# A nanobody interface on a DUF3793 protein

The target was a DUF3793 domain-containing protein from Eubacteriales, possibly a single domain of it. Its site combined helices, strands and loops, and all three CDRs of a 125-residue nanobody reached it. Nothing was measured in a lab: the structures were predicted, and each effect was judged from the computed interface.

Target sequence: MMECFCKSDTEEFMGWFVQLIAPVLTGAKPAEILSFPNNEKHKARLASIKTCIKLNSKLSFNEFSYCTKCTKLLIYNPNILDETLRDKRNIRFLIEQGYPREYSMDAFIKELMFKMQNGIIPDEIGVFLGYPLKDVMGFIGHASLKLTKVNGWRVYGDPRISDKKYNDFMEAKESIKKMLVHNSPNNILAVV

Starting nanobody: QVQLVESGGGLVQAGGSLRLSCAASGRPFSNSEYGWFRQAPGKEREFVAAIIWSAGLTYYADSVKGRFTISRDNAKNTVYLQMNSLKPEDTAVYYCAALLLASVFTDDPDVYDYWGQGTQVTVSS

Backbone model:
Amino acid sequence: MMECFCKSDTEEFMGWFVQLIAPVLTGAKPAEILSFPNNEKHKARLASIKTCIKLNSKLSFNEFSYCTKCTKLLIYNPNILDETLRDKRNIRFLIEQGYPREYSMDAFIKELMFKMQNGIIPDEIGVFLGYPLKDVMGFIGHASLKLTKVNGWRVYGDPRISDKKYNDFMEAKESIKKMLVHNSPNNILAVV
Amino acid sequence: QVQLVESGGGLVQAGGSLRLSCAASGRPFSNSEYGWFRQAPGKEREFVAAIIWSAGLTYYADSVKGRFTISRDNAKNTVYLQMNSLKPEDTAVYYCAALLLASVFTDDPDVYDYWGQGTQVTVSS
Repeated sequence: MMECFCKSDTEEFMGWFVQLIAPVLTGAKPAEILSFPNNEKHKARLASIKTCIKLNSKLSFNEFSYCTKCTKLLIYNPNILDETLRDKRNIRFLIEQGYPREYSMDAFIKELMFKMQNGIIPDEIGVFLGYPLKDVMGFIGHASLKLTKVNGWRVYGDPRISDKKYNDFMEAKESIKKMLVHNSPNNILAVV
Repeated sequence: QVQLVESGGGLVQAGGSLRLSCAASGRPFSNSEYGWFRQAPGKEREFVAAIIWSAGLTYYADSVKGRFTISRDNAKNTVYLQMNSLKPEDTAVYYCAALLLASVFTDDPDVYDYWGQGTQVTVSS
């Protein structure tokens, strides 16, 4: 195993990282997008994160510039993201948002990245991040759903499906938090 | 668009306490990470505290550690900064900032997407 060791000066940082992406690591969430500042102070930490992700066979990432001050890193489980995006209702919705007519996970990721490189965060990003479609649609105003509550994201209409998803995410985070008691962050990132 | 409105600033004697609030409204689809920054006259904006809701983590600048506490009320979508044992050196405009996407660099202002207008805290001797 090369270059994915947690050095003492980065161990606290890598602990933050694995907790932040815990739902993606455990498979509860298809993807997460992280922001990184464009400066020399953090360049080595971003490189360490990319190296550790490459060692995990369940994860992939795409890196892209959002603005002159920051870089975005999309971290995802390709199998779960593909399953999420292939849902017929999700595909139809995303095509309505301007995504390609012929589905390909890579083509849809490229379109998302292109939209973000124009300096905006697309409203439909919640589909890529595994949030219920009804909540994404309620957020953008397509459905006559009312805001029901905010507990992690803006929940519209009947909250029962959204509450289950919320609980799944929180259980994933608790699982990783427990693992950190006895395991290094790099070990968790590499093997989970 | 996210709108952030700070409140709770004011004049306080050294040794006193204040609680700042940051009410978040507008269009963030998902929960944001939040930070407090401050800027004294003639100085650069400096990190004070950050909260990463999803990981249950909080971070503090060394100059405020043990005296300030950041917290969040999810039901109100409000972030707080409890400031105890205030010193004249804490005098500054305090800004709330939000990051719509996640980051592990919450002490760097360059990752934050939205900023409040600021609230003045003045600590007299």

Residues are numbered sequentially along each chain, not by an antibody scheme. Every swap was in the nanobody, and each variant was built on and compared with the best design so far.

## CDR3 along the target's strand

The first variant combined T106S and V111I in CDR3. Thr106 had no steady partner, while Val111 lay against the target's Ser35, Phe36 and Pro37. It ranked worse than the start. Ser106 grazed Pro37, Ile111 kept only Pro37, and the nanobody's Ala102 lost its backbone hydrogen bond to Ser35, suggesting that the loop sat less snugly.

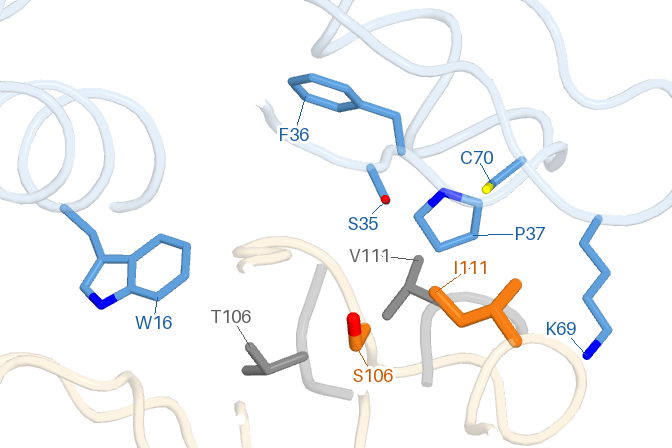
T106S and V111I near the target's Ser35, Phe36 and Pro37, with old side chains gray, new ones orange and target residues blue. These views use one predicted model apiece and draw its polar contacts as dashes; the description keeps to bonds found in a majority of the models.

Next came F105L with D108F. Phe105 nestled among the target's Phe13, Phe36, Pro37, His42 and Arg45, and Asp108 touched Pro37 and hydrogen-bonded to Asn39. The pair came out far behind in the prediction. No reliable binding pose emerged, so contacts could not explain the drop, although giving up both a broad aromatic contact and a polar bond was a plausible cause.

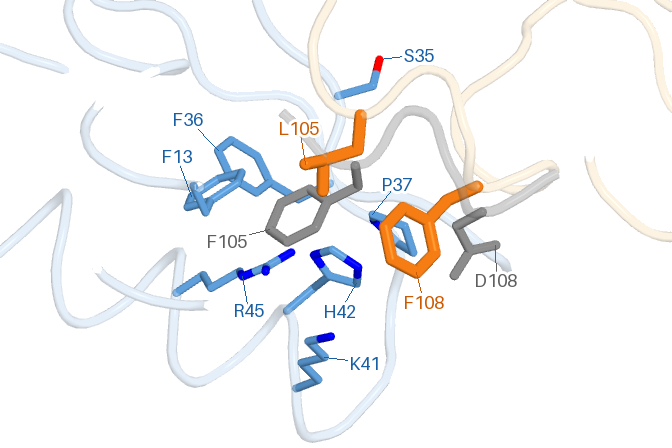
F105L and D108F with the target's Phe13, Pro37, His42 and Arg45.

L101F was then paired with T106S. Leu101 rested on the target's Ile33, Lys72 and Ile121, and Thr106 still lacked a steady contact. This variant ranked better, and both swaps were carried forward. Phe101 kept the old partners and reached Ile125, while Ser106 remained free. The ring may have filled this largely hydrophobic pocket more fully, but neither swap was tested alone.

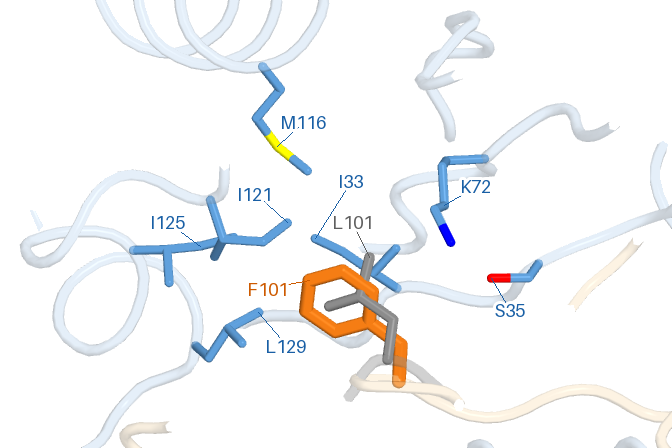
L101F among the target's Ile33, Lys72, Ile121 and Ile125.

## CDR1 and CDR2 around Trp153 and Trp16

S30D put a charge on CDR1, where Ser30 had touched the target's Trp153. Predicted affinity was lower. Asp30 formed a salt bridge with the target's Lys29 and hydrogen bonds with Tyr131 and Gly152, but it also approached the like-charged Glu32. The nanobody's Phe29 lost the target's Asp135, Val136 and Trp153, so in this version of the loop the new bonds may not have repaid the lost packing.

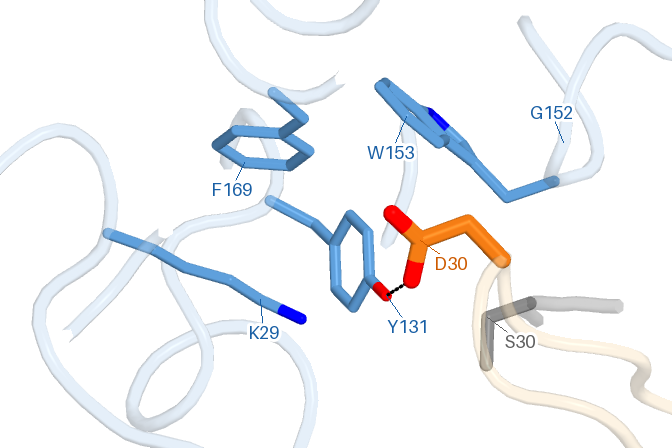
S30D by the target's Lys29, Tyr131 and Trp153, with the old binder laid onto the new pose.

In CDR2, I52L changed the branching of a side chain that leaned on the target's Trp16. The ranking hardly moved, and Ile52 stayed. Leu52 had no steady contact, which suggested that this touch contributed little.

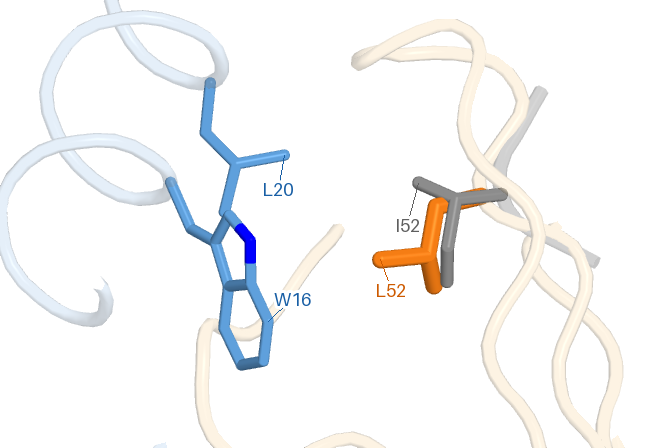
I52L beside the target's Trp16 and Leu20.

F29R and S54R introduced two arginines. Phe29 of CDR1 lay in a patch including the target's Tyr131, Val136, Phe139 and Trp153, and the backbone of Ser54 in CDR2 hydrogen-bonded to Lys173. The variant ranked far worse. Arg29 paired with the target's Asp123 but kept only Phe139 from the old patch. Arg54 paired with Glu32 while sitting near the target's positive Lys29. The salt bridges apparently could not replace the aromatic packing.

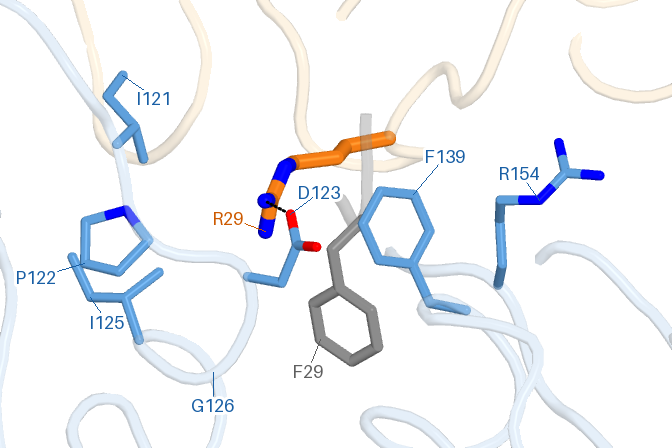
F29R near the target's Asp123, Gly126 and Phe139.

S54R returned alongside L57N, replacing the serine at the target's Lys173 and a leucine on Trp16. Predicted affinity was about unchanged, and neither swap was kept. Arg54 only brushed Gln19, Leu20 and Lys173, and Asn57 still touched Trp16. Since arginine was tolerated at 54 here, F29R became the likelier cause of the preceding drop.

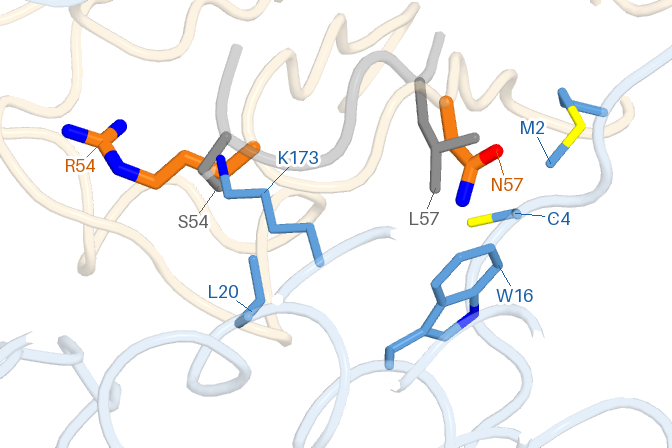
S54R and L57N with the target's Trp16, Leu20 and Lys173.

## The CDR3 backbone at Ser35

S103I replaced a serine that touched the target's Ser35 and hydrogen-bonded to its backbone. This swap was expected to hurt. The pose shifted, with Ile103 meeting Leu20, Glu32 and Leu34 and making backbone bonds to Ile33 and Ser35. Meanwhile CDR1 lost its backbone bonds to the target's Gly152 and Arg154, so fitting the bulkier residue probably came at that loop's expense.

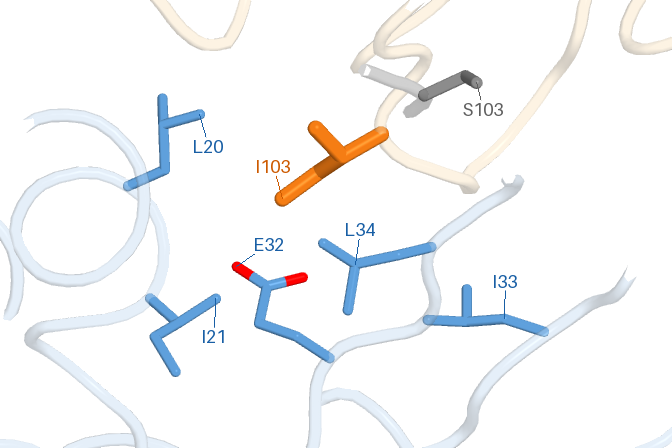
S103I against the target's Leu20, Glu32 and Leu34, with the old binder laid onto the new pose.

A102V and F105Y each enlarged a CDR3 residue. Ala102 touched the target's Leu20 and bonded backbone to backbone with Ser35, while Phe105 sat between Phe13, Pro37 and His42. Together they came out behind in the prediction. Val102 added Glu32, Leu34 and a backbone bond to Ile33, and Tyr105 added a hydrogen bond to His42. However, the nanobody's Asn31 let go of Gly152, and its Asp108 lost the bond to Asn39. Local gains again seemed to be paid for elsewhere.

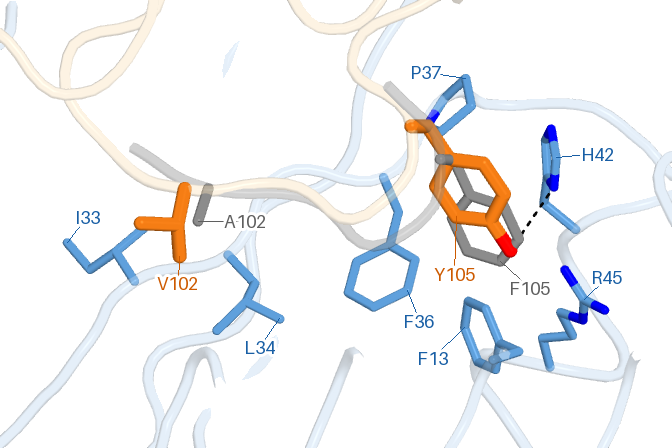
A102V and F105Y with the target's Ile33, Leu34, Pro37 and His42.

## The pocket shared by CDR1 and CDR3

P28T was combined with S30D in CDR1. Pro28 only skimmed the target's Phe139 and Arg154, and Ser30 touched Trp153. The pair ranked better and became part of the best design so far. The pose shifted: Thr28 met Trp153, and Asp30 bonded to the target's Lys29, Tyr131 and Gly152 while reaching Phe169. The nanobody's Phe29 left Phe139 for a pocket at Ile121, and its Arg27 bonded to the backbone of Ile121 and Pro122.

Because S30D alone had ranked worse on the same background, P28T made the difference in this pairing. Removing the rigid proline may have let the loop accommodate the aspartate and repack its phenylalanine. P28T was never tried by itself.

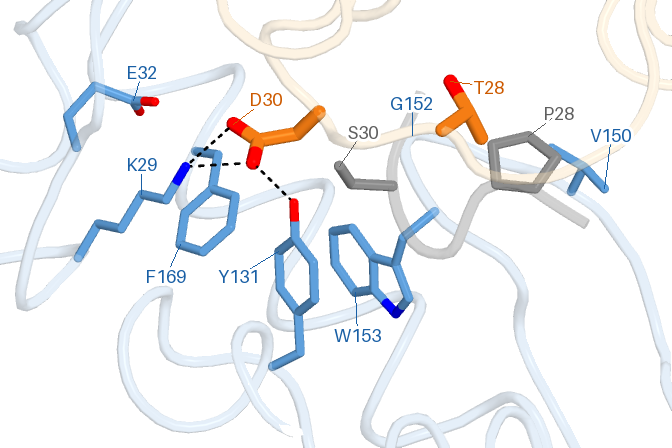
P28T and S30D by the target's Lys29, Tyr131 and Trp153, with the old binder laid onto the new pose.

F29W and N31E followed. Phe29 now sat among the target's Ile121, Ile125, Leu129 and Tyr131, and Asn31 hydrogen-bonded to Glu32. Predicted affinity was far lower. Trp29 lay outside that pocket, against Gly126, Tyr131 and Phe139. Glu31 sat near the like-charged Glu32 and paired with the target's Lys29, which the nanobody's Asp30 lost. Excess bulk, charge repulsion or both could have been responsible.

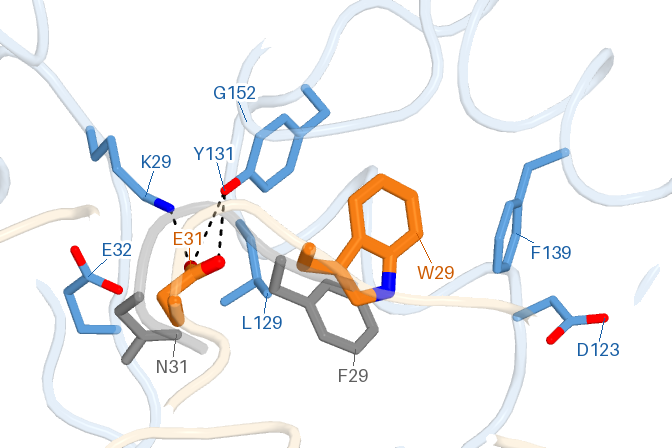
F29W and N31E with the target's Lys29, Glu32, Tyr131 and Phe139.

L99Y and F101Y placed two tyrosines in CDR3. Leu99 touched the target's Ser35, and Phe101 lay against Ile33, Met116, Ile121 and Ile125. The variant fell far behind in the prediction. The model could not place it with confidence, leaving no contacts to interpret. Crowding at 99 or a buried hydroxyl at 101 were possibilities only.

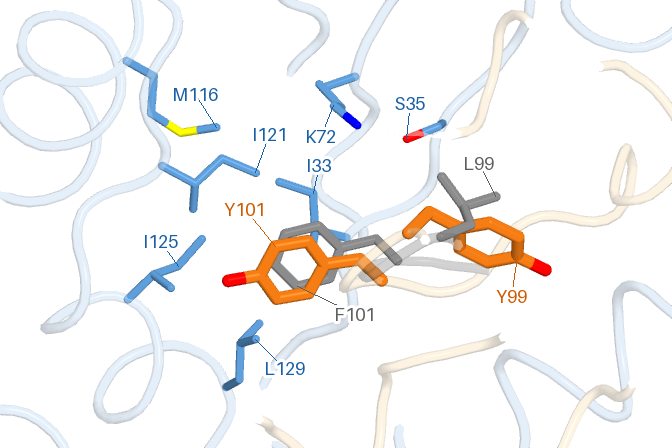
L99Y and F101Y near the target's Ser35, Met116, Ile121 and Ile125.

F29Y added a hydroxyl to the CDR1 ring that contacted the target's Ile121, Ile125, Leu129 and Tyr131. It ranked about level, so phenylalanine remained. Tyr29 lost Ile121 but kept the others, along with the backbone bond to Gly152. A similarly sized ring seemed sufficient here.

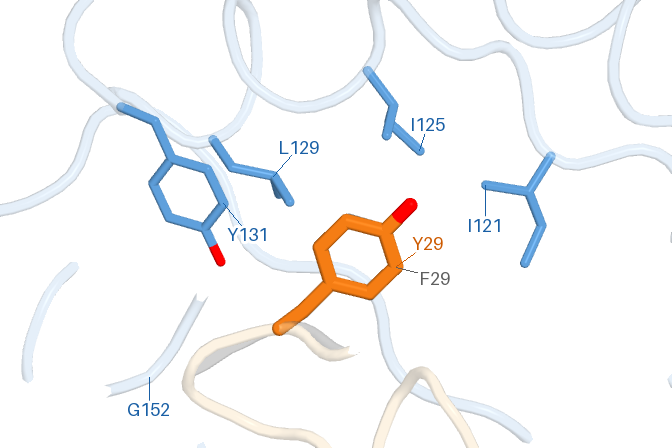
F29Y among the target's Ile121, Ile125, Leu129 and Tyr131.

## The Trp16 helix and the neighboring charges

V104L lengthened a CDR3 side chain that rested on the target's Phe13, Trp16 and Phe17. It came out ahead in the prediction and was carried forward. Leu104 retained those aromatic partners and reached Leu20, which the nanobody's Ala102 gave up, while Ser106 settled against the target's Pro37 and His42. The extra carbon probably filled this hydrophobic surface better.

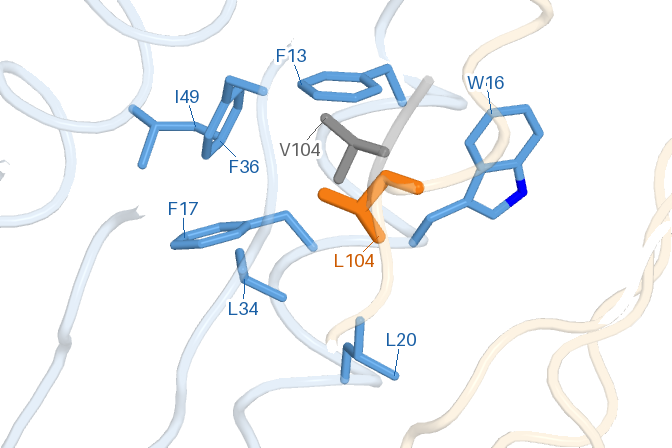
V104L against the target's Phe13, Trp16, Phe17 and Leu20.

D30K reversed a CDR1 charge and was joined by W53Y in CDR2. Asp30 now bridged the target's Lys29 and Lys173 and bonded to Tyr131 and Gly152, whereas Trp53 merely grazed Tyr166. The combination was expected to hurt badly. The pose moved, Lys30 paired with Glu32 instead, and Tyr53 touched Gly152. The nanobody's Gly26 and Arg27 lost hydrogen bonds to the target as well. Breaking the aspartate's network was a plausible cause, though the swaps were not separated.

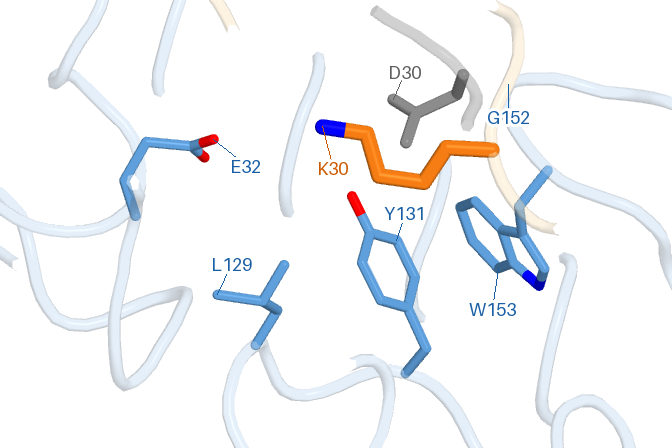
D30K near the target's Glu32, Tyr131 and Gly152, with the old binder laid onto the new pose.

N31D and V111K each added a charge. Asn31 of CDR1 hydrogen-bonded to the target's Glu32, Lys173 and Leu20 backbone, and Val111 of CDR3 touched Pro37 and Cys70. Predicted affinity went down. Asp31 made a salt bridge with Lys173 but faced Glu32, while Lys111 kept Pro37 and bonded to the backbone of Lys69. The nanobody's Phe29 lost Ile121, Ile125 and Leu129. As with N31E, an acid beside Glu32 may have unsettled CDR1, but a second swap again clouded the cause.

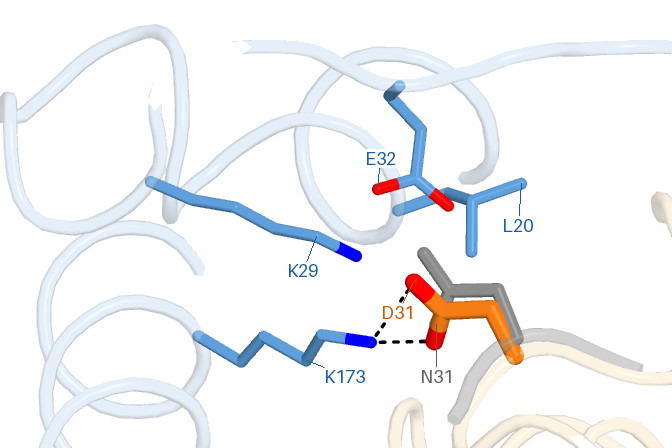
N31D among the target's Leu20, Lys29, Glu32 and Lys173.

Y59M removed a CDR2 ring that lay on the target's Trp16. The prediction showed no real change, and Tyr59 was retained. Met59 made only a glancing contact with Trp16, implying that the ring was dispensable.

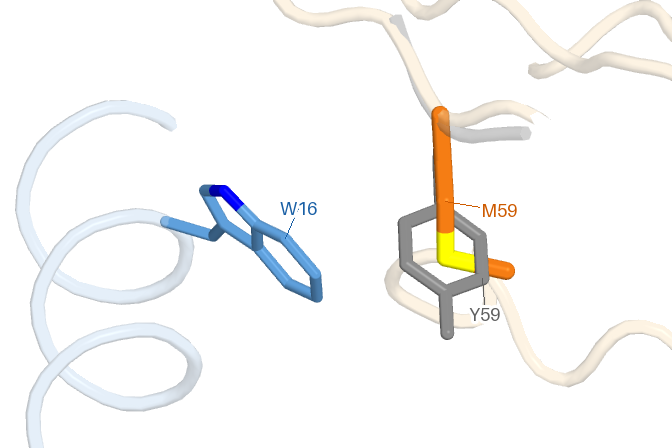
Y59M next to the target's Trp16.

## The interface as a whole

The best design overall was the V104L variant, which carried P28T, S30D, L101F, V104L and T106S. It ranked far better than the start, and its predicted interface was confident.

Final nanobody: QVQLVESGGGLVQAGGSLRLSCAASGRTFDNSEYGWFRQAPGKEREFVAAIIWSAGLTYYADSVKGRFTISRDNAKNTVYLQMNSLKPEDTAVYYCAALLFASLFSDDPDVYDYWGQGTQVTVSS

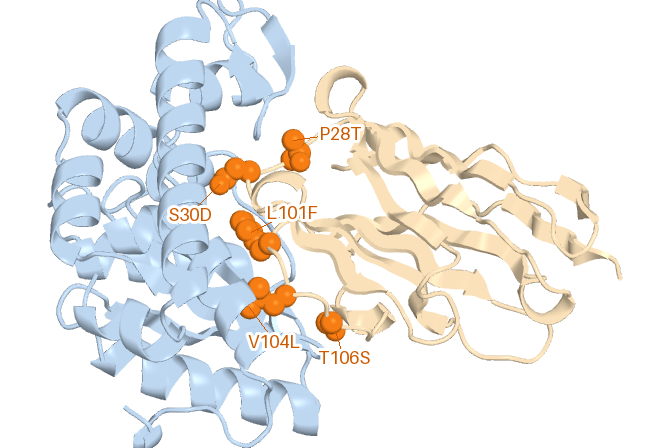
The whole final complex, with the target pale blue, the binder pale orange and side chains that differ from the start as orange spheres.

The predictions favored an interface carried by CDR1 and CDR3. Its hydrophobic center held phenylalanines at nanobody positions 29 and 101, both against the target's Ile121 and Ile125, and leucine at 104 on Phe13, Trp16, Phe17 and Leu20. Tyrosine was tolerated at 29. Small residues at 102 and 103 appeared to suit the strand at the target's Ser35.

On the polar side, the predictions favored Asp30 between the target's Lys29 and Lys173, but only when accompanied by Thr28. Neutral Asn31 could bond to both Glu32 and Lys173 of the target. The CDR2 swaps at 52, 54, 57 and 59 suggested more freedom there.

The clearest swaps to avoid were isoleucine at 103 and aspartate at 30 with Pro28 still in place. Paired swaps also argued, less certainly, against arginine or tryptophan at 29, lysine at 30, acids at 31, valine at 102 and tyrosines at 99 and 101, and against replacing Phe105, Asp108 or Val111. A new salt bridge or hydrogen bond was not enough on its own, and several variants that gained one ranked worse as CDR1 lost its hold.